Student: The target is a cupin domain-containing protein from Eubacteriales: MLVKSGEGMHEYRVIRNGVGEILMVNKFGPDETANRCKMVAELNLAPGQCTGFHGHTDDVELFYMLEGELICVEDGEEVTLKPGDCTSTCSGAKHQIINRSEEMAKVLAIVIK

The starting antibody Fv, with heavy (HC) and light (LC) chains each numbered sequentially, is: VH: EVQLLESGGGLVQPGGSLRLSCAASGFDIKYPQLNWVRQAPGKGLEWVSSIFGYNGKIYYADSLKGRFTISRDNSKNTLYLQMNSLRAEDTAVYYCARVIAYELEIWGQGTLVTVSS VL: QSVLTQPPSASGTPGQRVTISCTGTSSDFGVIDYISWYQQLPGTAPKLLIYGMGKRSSGVPNRFSGSKSGTSASLAISGLRSEDFADYYCGTHIGPGSGWVFGGGTRLEIK

A model of the two together, with the target as the first chain:
């Protein structure tokens, strides 16, 4: 199944009690991934938007940075994600992403069961 | 470099109206969340209203809904607060502020609104 | 409504350390995890001091620090100086429709 660039279900969501309604472009869910992924979506963060700080115990969240930059906080450590950088959060670890820059940022999020 | 400058405050009678302006420089107001926050003389800080630059979503403090309108003009890089049906308890310094995450990162200097007969 | 409670005043002498508390009331809450601190010098606008996990805003001296424990956050100021005379506020974002909440402020007096 193919979903072209810019296509997919668009929605604005406050993610995990974060600040700002983040534009999600949903590509695939459980039905398209043989029930192996909860979500495959692009997250588009405007300057100042963030997710809430949250954990992954029974799943894994991957971020693949696409455009701009984001601050990623994981268990008290901060790093800057630049295009091509990847993160994996699982096993009870907690994380947050924040756009502290002046420009839009885009990251691919994959939540795996 | 990044600045916010409020204007439009003054003395007004109860029931009157004022429009406050907040001129932004050094950044594009189109993208971040911007807030109005007020402070009555000798009192603490009180959130008034927010506008998200990206999707334009607007929120107001419950007690002020219906009397105040937040807006912006992106071509002028300026945020506005239209205040109607003003009351004595609206007397305050009004600040605009830029949001990052859970903090108000940059504040303007404020503009004083006095509502008195 | 969420409420952040601060003592109305605090005091110290030059060179001392003082702490200012900010206590949330919500049992469901993560409000305390996201507390930021602001300094308001007499006659001026508030200025961001401490954010995130206790990070200092640009230009803030390292004698200012923030910490969190349970339902409470603390601002600590070491090596007190006369220019630290100000009102100090905690605050955070509580949700899209509920907006922003601030503590009542703490007036810090320096002898």
């Amino acid at each position: 199944m193919l979903v072209k660039s810019g296509e997919g279900m668009h929605e604005y969501r406050v993610i995990r009690n974060g600040v700002g309604e983040i534009l999600m472009v949903n590509k695939f869910g459980p039905d398209e991934t043989a029930n192996r992924c909860k979500m495959v979506a692009e997250l588009n963060l405007a300057p100042g938007q963030c997710t809430g700080f949250h954990g992954h115990t029974d799943d894994v969240e991957l971020f693949y940075m696409l455009e701009g930059e984001l601050i990623c906080v994981e268990d008290g450590e901060e790093v800057t994600l630049k295009p091509g950088d990847c993160t994996s959060t699982c096993s009870g670890a907690k994380h947050q992403i924040i756009n502290r820059s002046e420009e839009m940022a885009k990251v691919l999020a994959i939540v795996i069961k | 470099e990044v600045q916010l400058l409020e204007s439009g405050g003054g003395l007004v009678q109860p029931g009157g109206s004022l429009r406050l302006s907040c001129a932004a420089s050094g950044f594009d107001i189109k993208y971040p969340q911007l807030n109005w926050v007020r402070q009555a003389p000798g009192k603490g800080l009180e959130w008034v209203s927010s506008i998200f630059g990206y999707n334009g979503k607007i929120y107001y403090a419950d007690s002020l809904k219906g009397r105040f309108t937040i807006s912006r003009d992106n071509s002028k890089n300026t945020l506005y607060l239209q205040m109607n049906s003003l009351r004595a308890e609206d007397t305050a310094v009004y600040y605009c502020a830029r949001v990052i995450a859970y903090e108000l990162e940059i504040w303007g200097q404020g503009t004083l609104v006095t509502v008195s007969s | 409504q969420s409420v952040l409670t601060q003592p109305p005043s605090a005091s110290g002498t030059p060179g001392q350390r003082v702490t200012i508390s900010c206590t949330g009331t919500s049992s469901d809450f993560g409000v305390i995890d996201y507390i930021s601190w602001y300094q308001q010098l007499p006659g001026t606008a508030p200025k961001l001091l401490i954010y995130g996990m206790g990070k200092r805003s640009s230009g803030v001296p390292n004698r200012f620090s923030g910490s969190k424990s349970g339902t409470s956050a603390s601002l600590a100021i070491s090596g007190l100086r006369s220019e630290d005379f100000a009102d100090y506020y905690c605050g955070t974002h509580i949700g899209p429709g509920s907006g922003w909440v601030f503590g009542g402020g703490t007036r810090l007096e320096i002898k």

Tutor: No binder here has been made or tested, so all structures and binding effects are predictions.

Student: What happens to binding with HC I100->Y plus LC Y34->L, Y51->Q and H93->W?

Tutor: It probably deteriorates sharply. In the starting design, HC I100 and LC Y51 lie against target R100, LC Y34 against target F53, and LC H93 against target V19. The candidate has no reliable pose, so its new contacts are unknown.

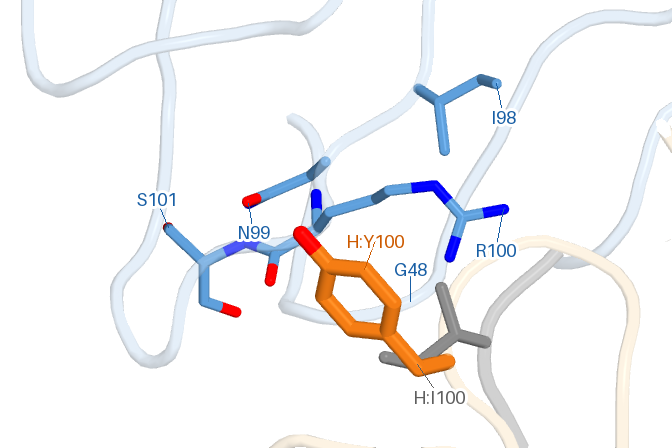
HC I100->Y overlaid on the earlier pose near target G48 and R100, with the old side chain gray, the new one orange and target residues blue. Throughout, dashed lines are the polar contacts of just the one model drawn; the text goes by what most predictions agree on, which may be fewer bonds.

Student: Do HC P32->A and Y54->K with LC Y51->S make a better or a worse binder?

Tutor: A much worse one, as predicted, with no dependable placement. HC Y54 normally rests on target Y12, L23, A46 and M104. Lysine's charge may suit that greasy patch poorly, though the other substitutions could also contribute.

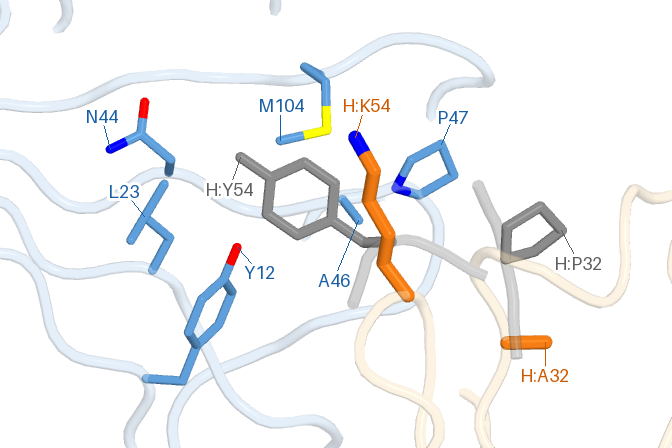
HC Y54->K and P32->A near target Y12, L23, P47 and M104.

Student: Are HC Y31->Q, R98->L and Y102->V with LC Y34->F tolerated?

Tutor: No, predicted affinity drops steeply and the pose is uncertain. Leucine cannot keep HC R98's salt bridge to target E102, and valine lacks the hydroxyl that HC Y102 offers the backbone of target N17. Either could matter.

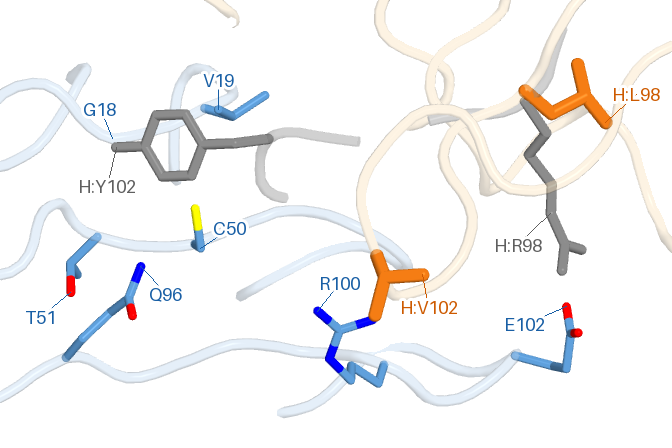
HC Y102->V and R98->L overlaid on the earlier pose near target V19, C50 and E102.

Student: What are HC F52->H and Y59->T with LC Y34->H and Y51->K likely to do?

Tutor: Likely diminish binding greatly, leaving no trustworthy pose. HC F52 covers target G20, and HC Y59 hydrogen-bonds to target E21, which threonine may not reach. Lysine at LC 51 would also bring a positive charge near target R100.

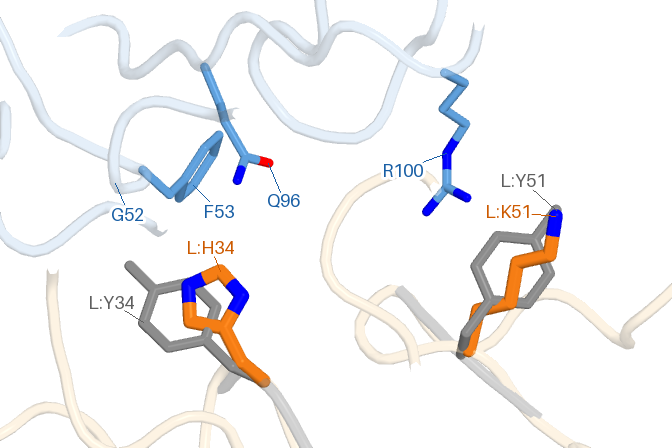
LC Y34->H and Y51->K overlaid on the earlier pose near target F53 and R100.

Student: How does binding respond to HC I100->W and A101->N with LC Y34->V?

Tutor: It probably falls a long way, and no clear pose emerges. HC A101 touches target C50 and forms a backbone-to-backbone hydrogen bond with target G48. Larger side chains at HC 100 and 101 may crowd that close approach.

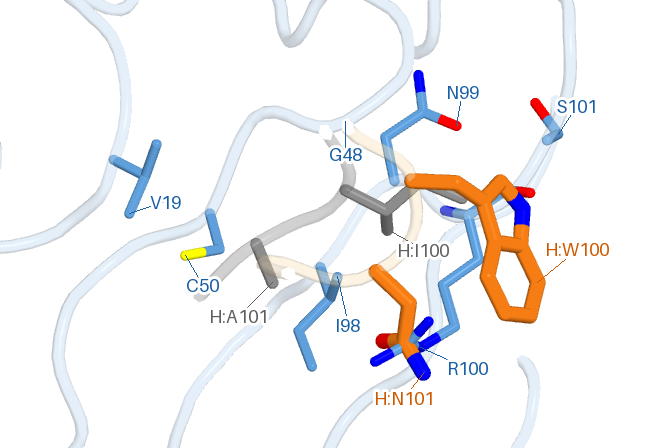
HC A101->N and I100->W overlaid on the earlier pose near target G48, C50 and R100.

Student: Is the binder better or worse with HC N55->R and LC Y34->E, H93->Y and P96->S?

Tutor: Worse, by prediction. HC R55 keeps target Y12 and adds a salt bridge to target E21, while LC Y93 stays on target V19. But LC E34 loses the packing and backbone hydrogen bond with target F53, and LC S96 only grazes target V14. Those losses may outweigh the new bridge.

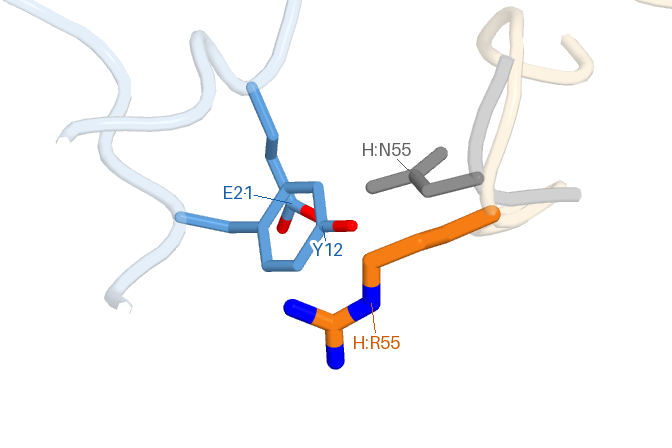
HC N55->R beside target Y12 and E21.

Student: Does affinity survive HC Y31->L and G53->N with LC G30->E and H93->Y?

Tutor: Yes, and it is even predicted to improve, so this becomes the running best. HC N53 hydrogen-bonds to target Q49, where glycine made no steady contact. HC L31 keeps target P47 but loses M104, LC Y93 still meets target V19, and LC E30 has no stable partner. The new bond is a plausible cause, though nothing isolates it.

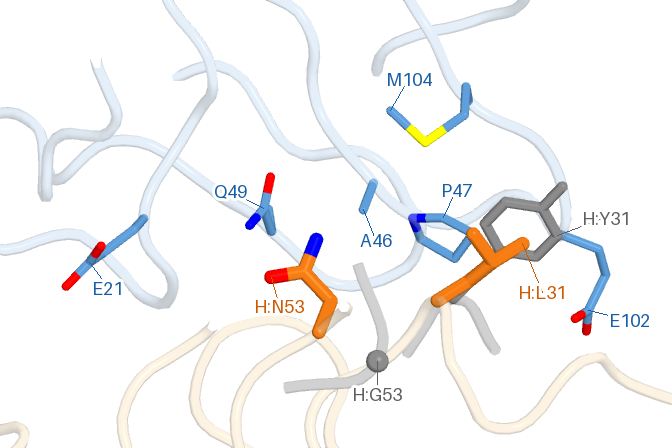
HC Y31->L and G53->N near target P47, Q49 and M104.

Student: On that background, what should I expect from HC F27->M and Y54->R with LC Y51->F and Y93->G?

Tutor: Likely far weaker binding, without a settled pose. Arginine would bring charge to the patch at target Y12 and M104, as lysine would have, and glycine removes the LC ring lying on target V19.

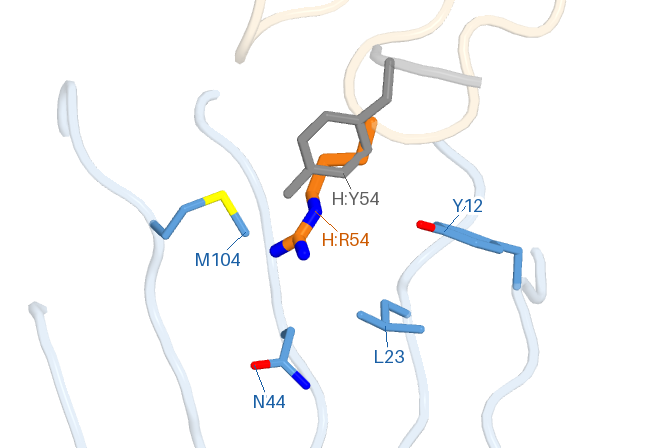
HC Y54->R near target Y12, L23 and M104.

Student: What happens with HC K57->N and I100->V plus LC D28->N?

Tutor: Binding probably deteriorates severely. HC N57 still touches target E21, but a hydrogen bond replaces the salt bridge. HC V100 retains target G48 and R100, and LC 28 has no steady contact either way. Losing the charge pair may matter, though these modest differences don't fully explain the drop.

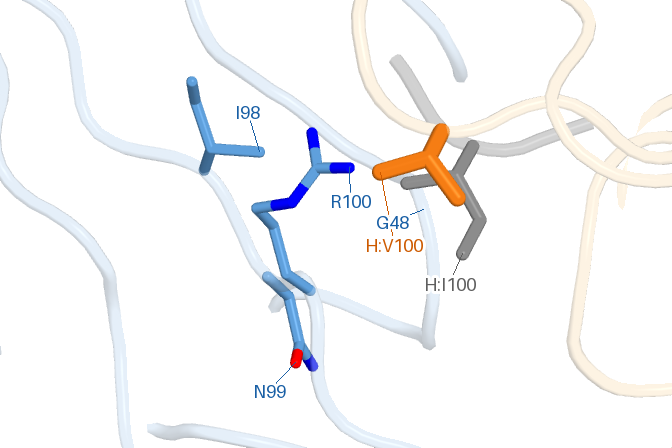
HC I100->V beside target G48 and R100.

Student: Would HC L31->I, R98->G and E103->S with LC Y34->F make it better or worse?

Tutor: Far worse in the prediction, with no credible pose. HC R98 pairs with target E102, and HC E103 with target R100. Glycine and serine cannot form these salt bridges, which may anchor HC CDR3.

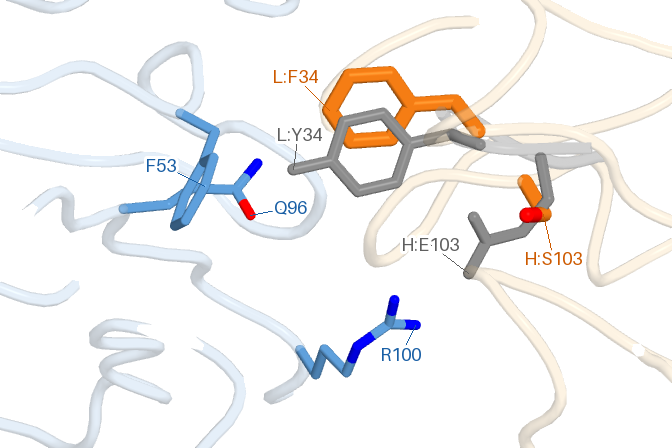
LC Y34->F and HC E103->S overlaid on the earlier pose near target F53 and R100.

Student: Can it tolerate HC F52->Y, Y54->N and Y102->M with LC Y51->K?

Tutor: No, much of the predicted affinity is lost, and the placement is unresolved. Methionine cannot reproduce HC Y102's hydrogen bond to target N17, and LC K51 again risks repelling target R100. The individual effects cannot be separated.

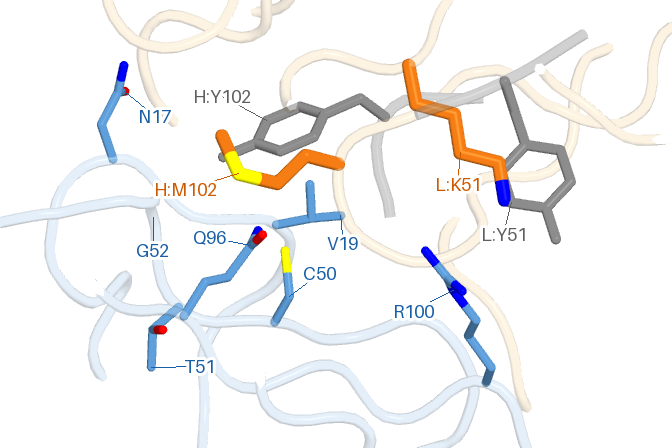
HC Y102->M and LC Y51->K near target N17, C50 and R100.

Student: What are HC L31->F, N53->Q and Y102->G likely to do?

Tutor: Likely weaken binding greatly, with no convincing pose. Glycine strips away the ring that lies on target V19 and C50. Glutamine keeps the amide at HC 53, but its extra length may misalign the bond to target Q49.

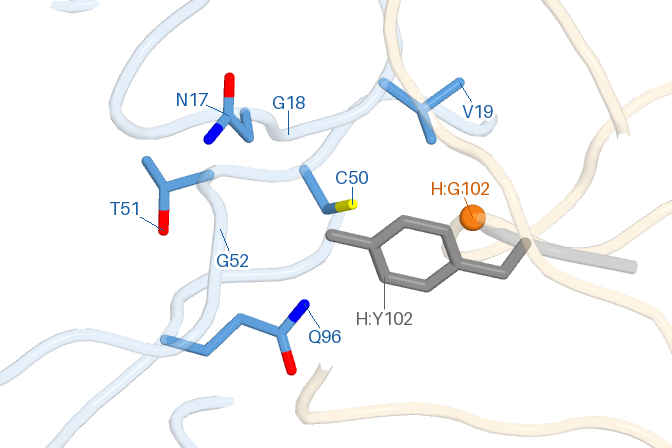
HC Y102->G near target N17, V19 and C50.

Student: How does it fare with HC L31->V, Y102->M and E103->T plus LC Y34->S?

Tutor: Binding probably declines steeply, and the pose is again unreliable. The candidate removes the rings facing target V19, C50 and F53, along with the charge partnering target R100. That may be too much support to lose together.

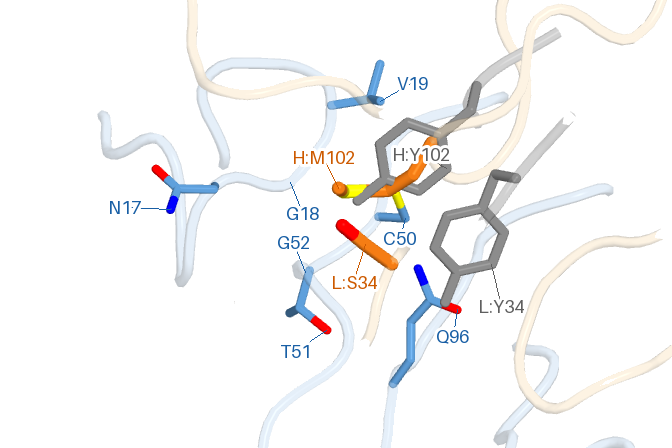
HC Y102->M and LC Y34->S near target N17, V19, C50 and Q96.

Student: Do HC Q33->I and Y54->L with LC G95->S give a better or a worse binder?

Tutor: A better one, as modelled, and it becomes the running best. HC L54 keeps target Y12 and M104 and also meets A46. HC I33 brushes target V19, G20, P47 and Q49, while LC S95 makes no steady contact.

Nearby, HC N53 gains a hydrogen bond to the backbone of target P47, and HC N55 one to target E21, although HC L31 leaves target P47. The smaller leucine may let HC CDR2 settle closer, but the credit belongs to the whole set.

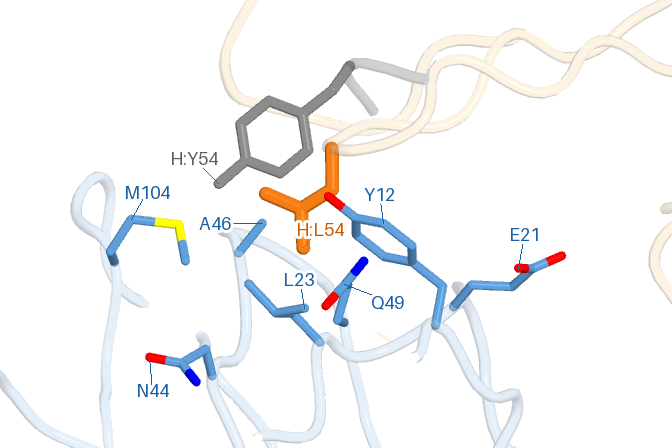
HC Y54->L near target Y12, A46 and M104.

Student: From there, are HC F52->M, Y59->T and R98->Y tolerated?

Tutor: No, predicted affinity falls heavily. HC M52 loses target G20, HC T59 loses a faint contact with target E21, and HC Y98 merely skims target E102 instead of forming a salt bridge. HC E105 gains a bridge to target R100, apparently too little to compensate.

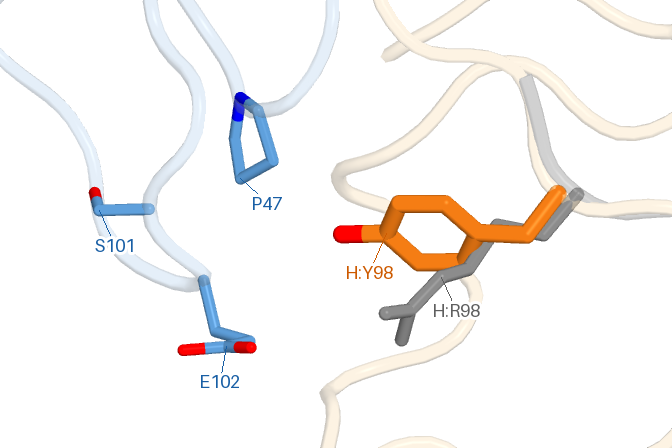
HC R98->Y near target P47, S101 and E102.

Student: What would HC L54->N with LC D33->N and Y34->H do?

Tutor: Likely little, and the running best stays. HC N54 keeps only target Y12, LC N33 leaves target F53, and LC H34 just grazes F53 and loses the tyrosine's hydrogen bond to target Q96. The contacts don't explain the level result, but it suggests that neither HC L54 nor LC Y34 is indispensable.

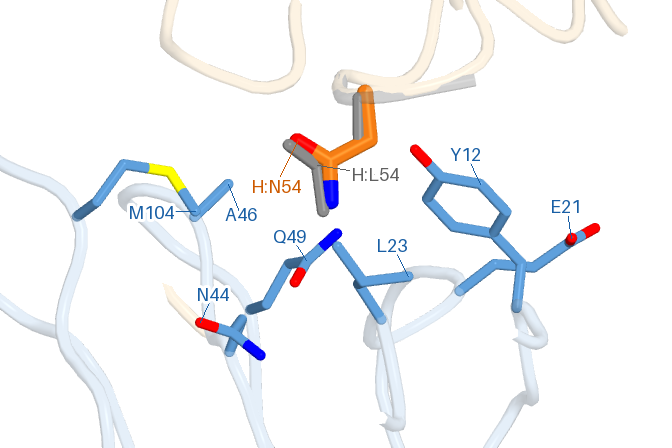
HC L54->N near target Y12, A46 and M104.

Student: What happens with HC I33->A, L54->G and Y102->H plus LC Y51->T?

Tutor: Binding probably deteriorates. HC H102 preserves the bond to target N17 and the contact with V19, but loses C50. HC G54 hardly reaches target Y12, HC A33 has no steady contact, and LC T51 leaves target R100, whose salt bridge shifts from HC E103 to HC E105. Smaller side chains seem to leave the interface underfilled.

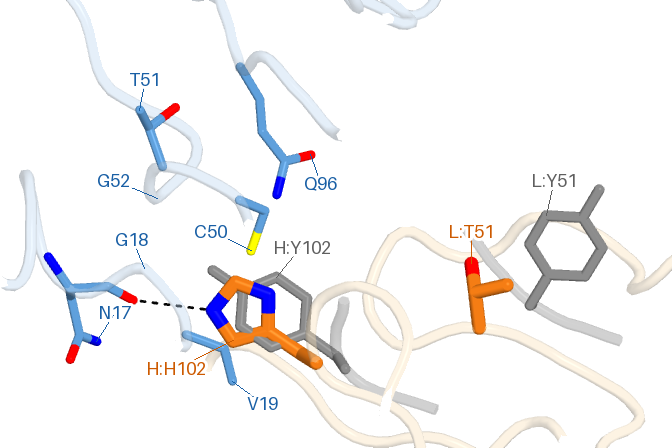
HC Y102->H and LC Y51->T near target N17, V19 and C50.

Student: Which design comes out best overall?

Tutor: The one carrying HC Y31->L, Q33->I, G53->N and Y54->L with LC G30->E, H93->Y and G95->S. It has a confidently modelled interface and is predicted to bind far better than the start: VH: EVQLLESGGGLVQPGGSLRLSCAASGFDIKLPILNWVRQAPGKGLEWVSSIFNLNGKIYYADSLKGRFTISRDNSKNTLYLQMNSLRAEDTAVYYCARVIAYELEIWGQGTLVTVSS VL: QSVLTQPPSASGTPGQRVTISCTGTSSDFEVIDYISWYQQLPGTAPKLLIYGMGKRSSGVPNRFSGSKSGTSASLAISGLRSEDFADYYCGTYISPGSGWVFGGGTRLEIK

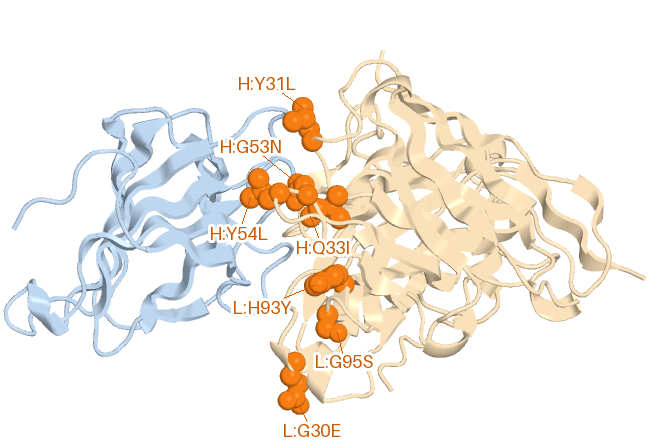
The final complex, with the target pale blue, the binder pale orange and side chains that differ from the start as orange spheres.

Student: What does this target want from a binder?

Tutor: The predictions favor a close fit along target P47 to C50: asparagine at HC 53 for hydrogen bonds, and compact I100 and A101 in HC CDR3. They favor an uncharged residue at HC 54, with leucine covering target Y12, A46 and M104, and HC N55 bonding to target E21.

The best design also keeps rings at HC F52 over target G20, HC Y102 on target V19 and C50 with its bond to N17, and LC Y51 on target R100. LC Y93 meets target V19, and LC Y34 meets target F53, though that position seems more flexible. Opposite charges pair HC K57 with target E21, HC R98 with target E102, HC E103 with target R100, and LC K55 with target E78.

The predictions argue against removing the HC charge pairs, placing positive charge at HC 54 or LC 51, enlarging HC 100 and 101, or replacing HC Y102. Since every candidate combines substitutions, these remain inferences about individual positions.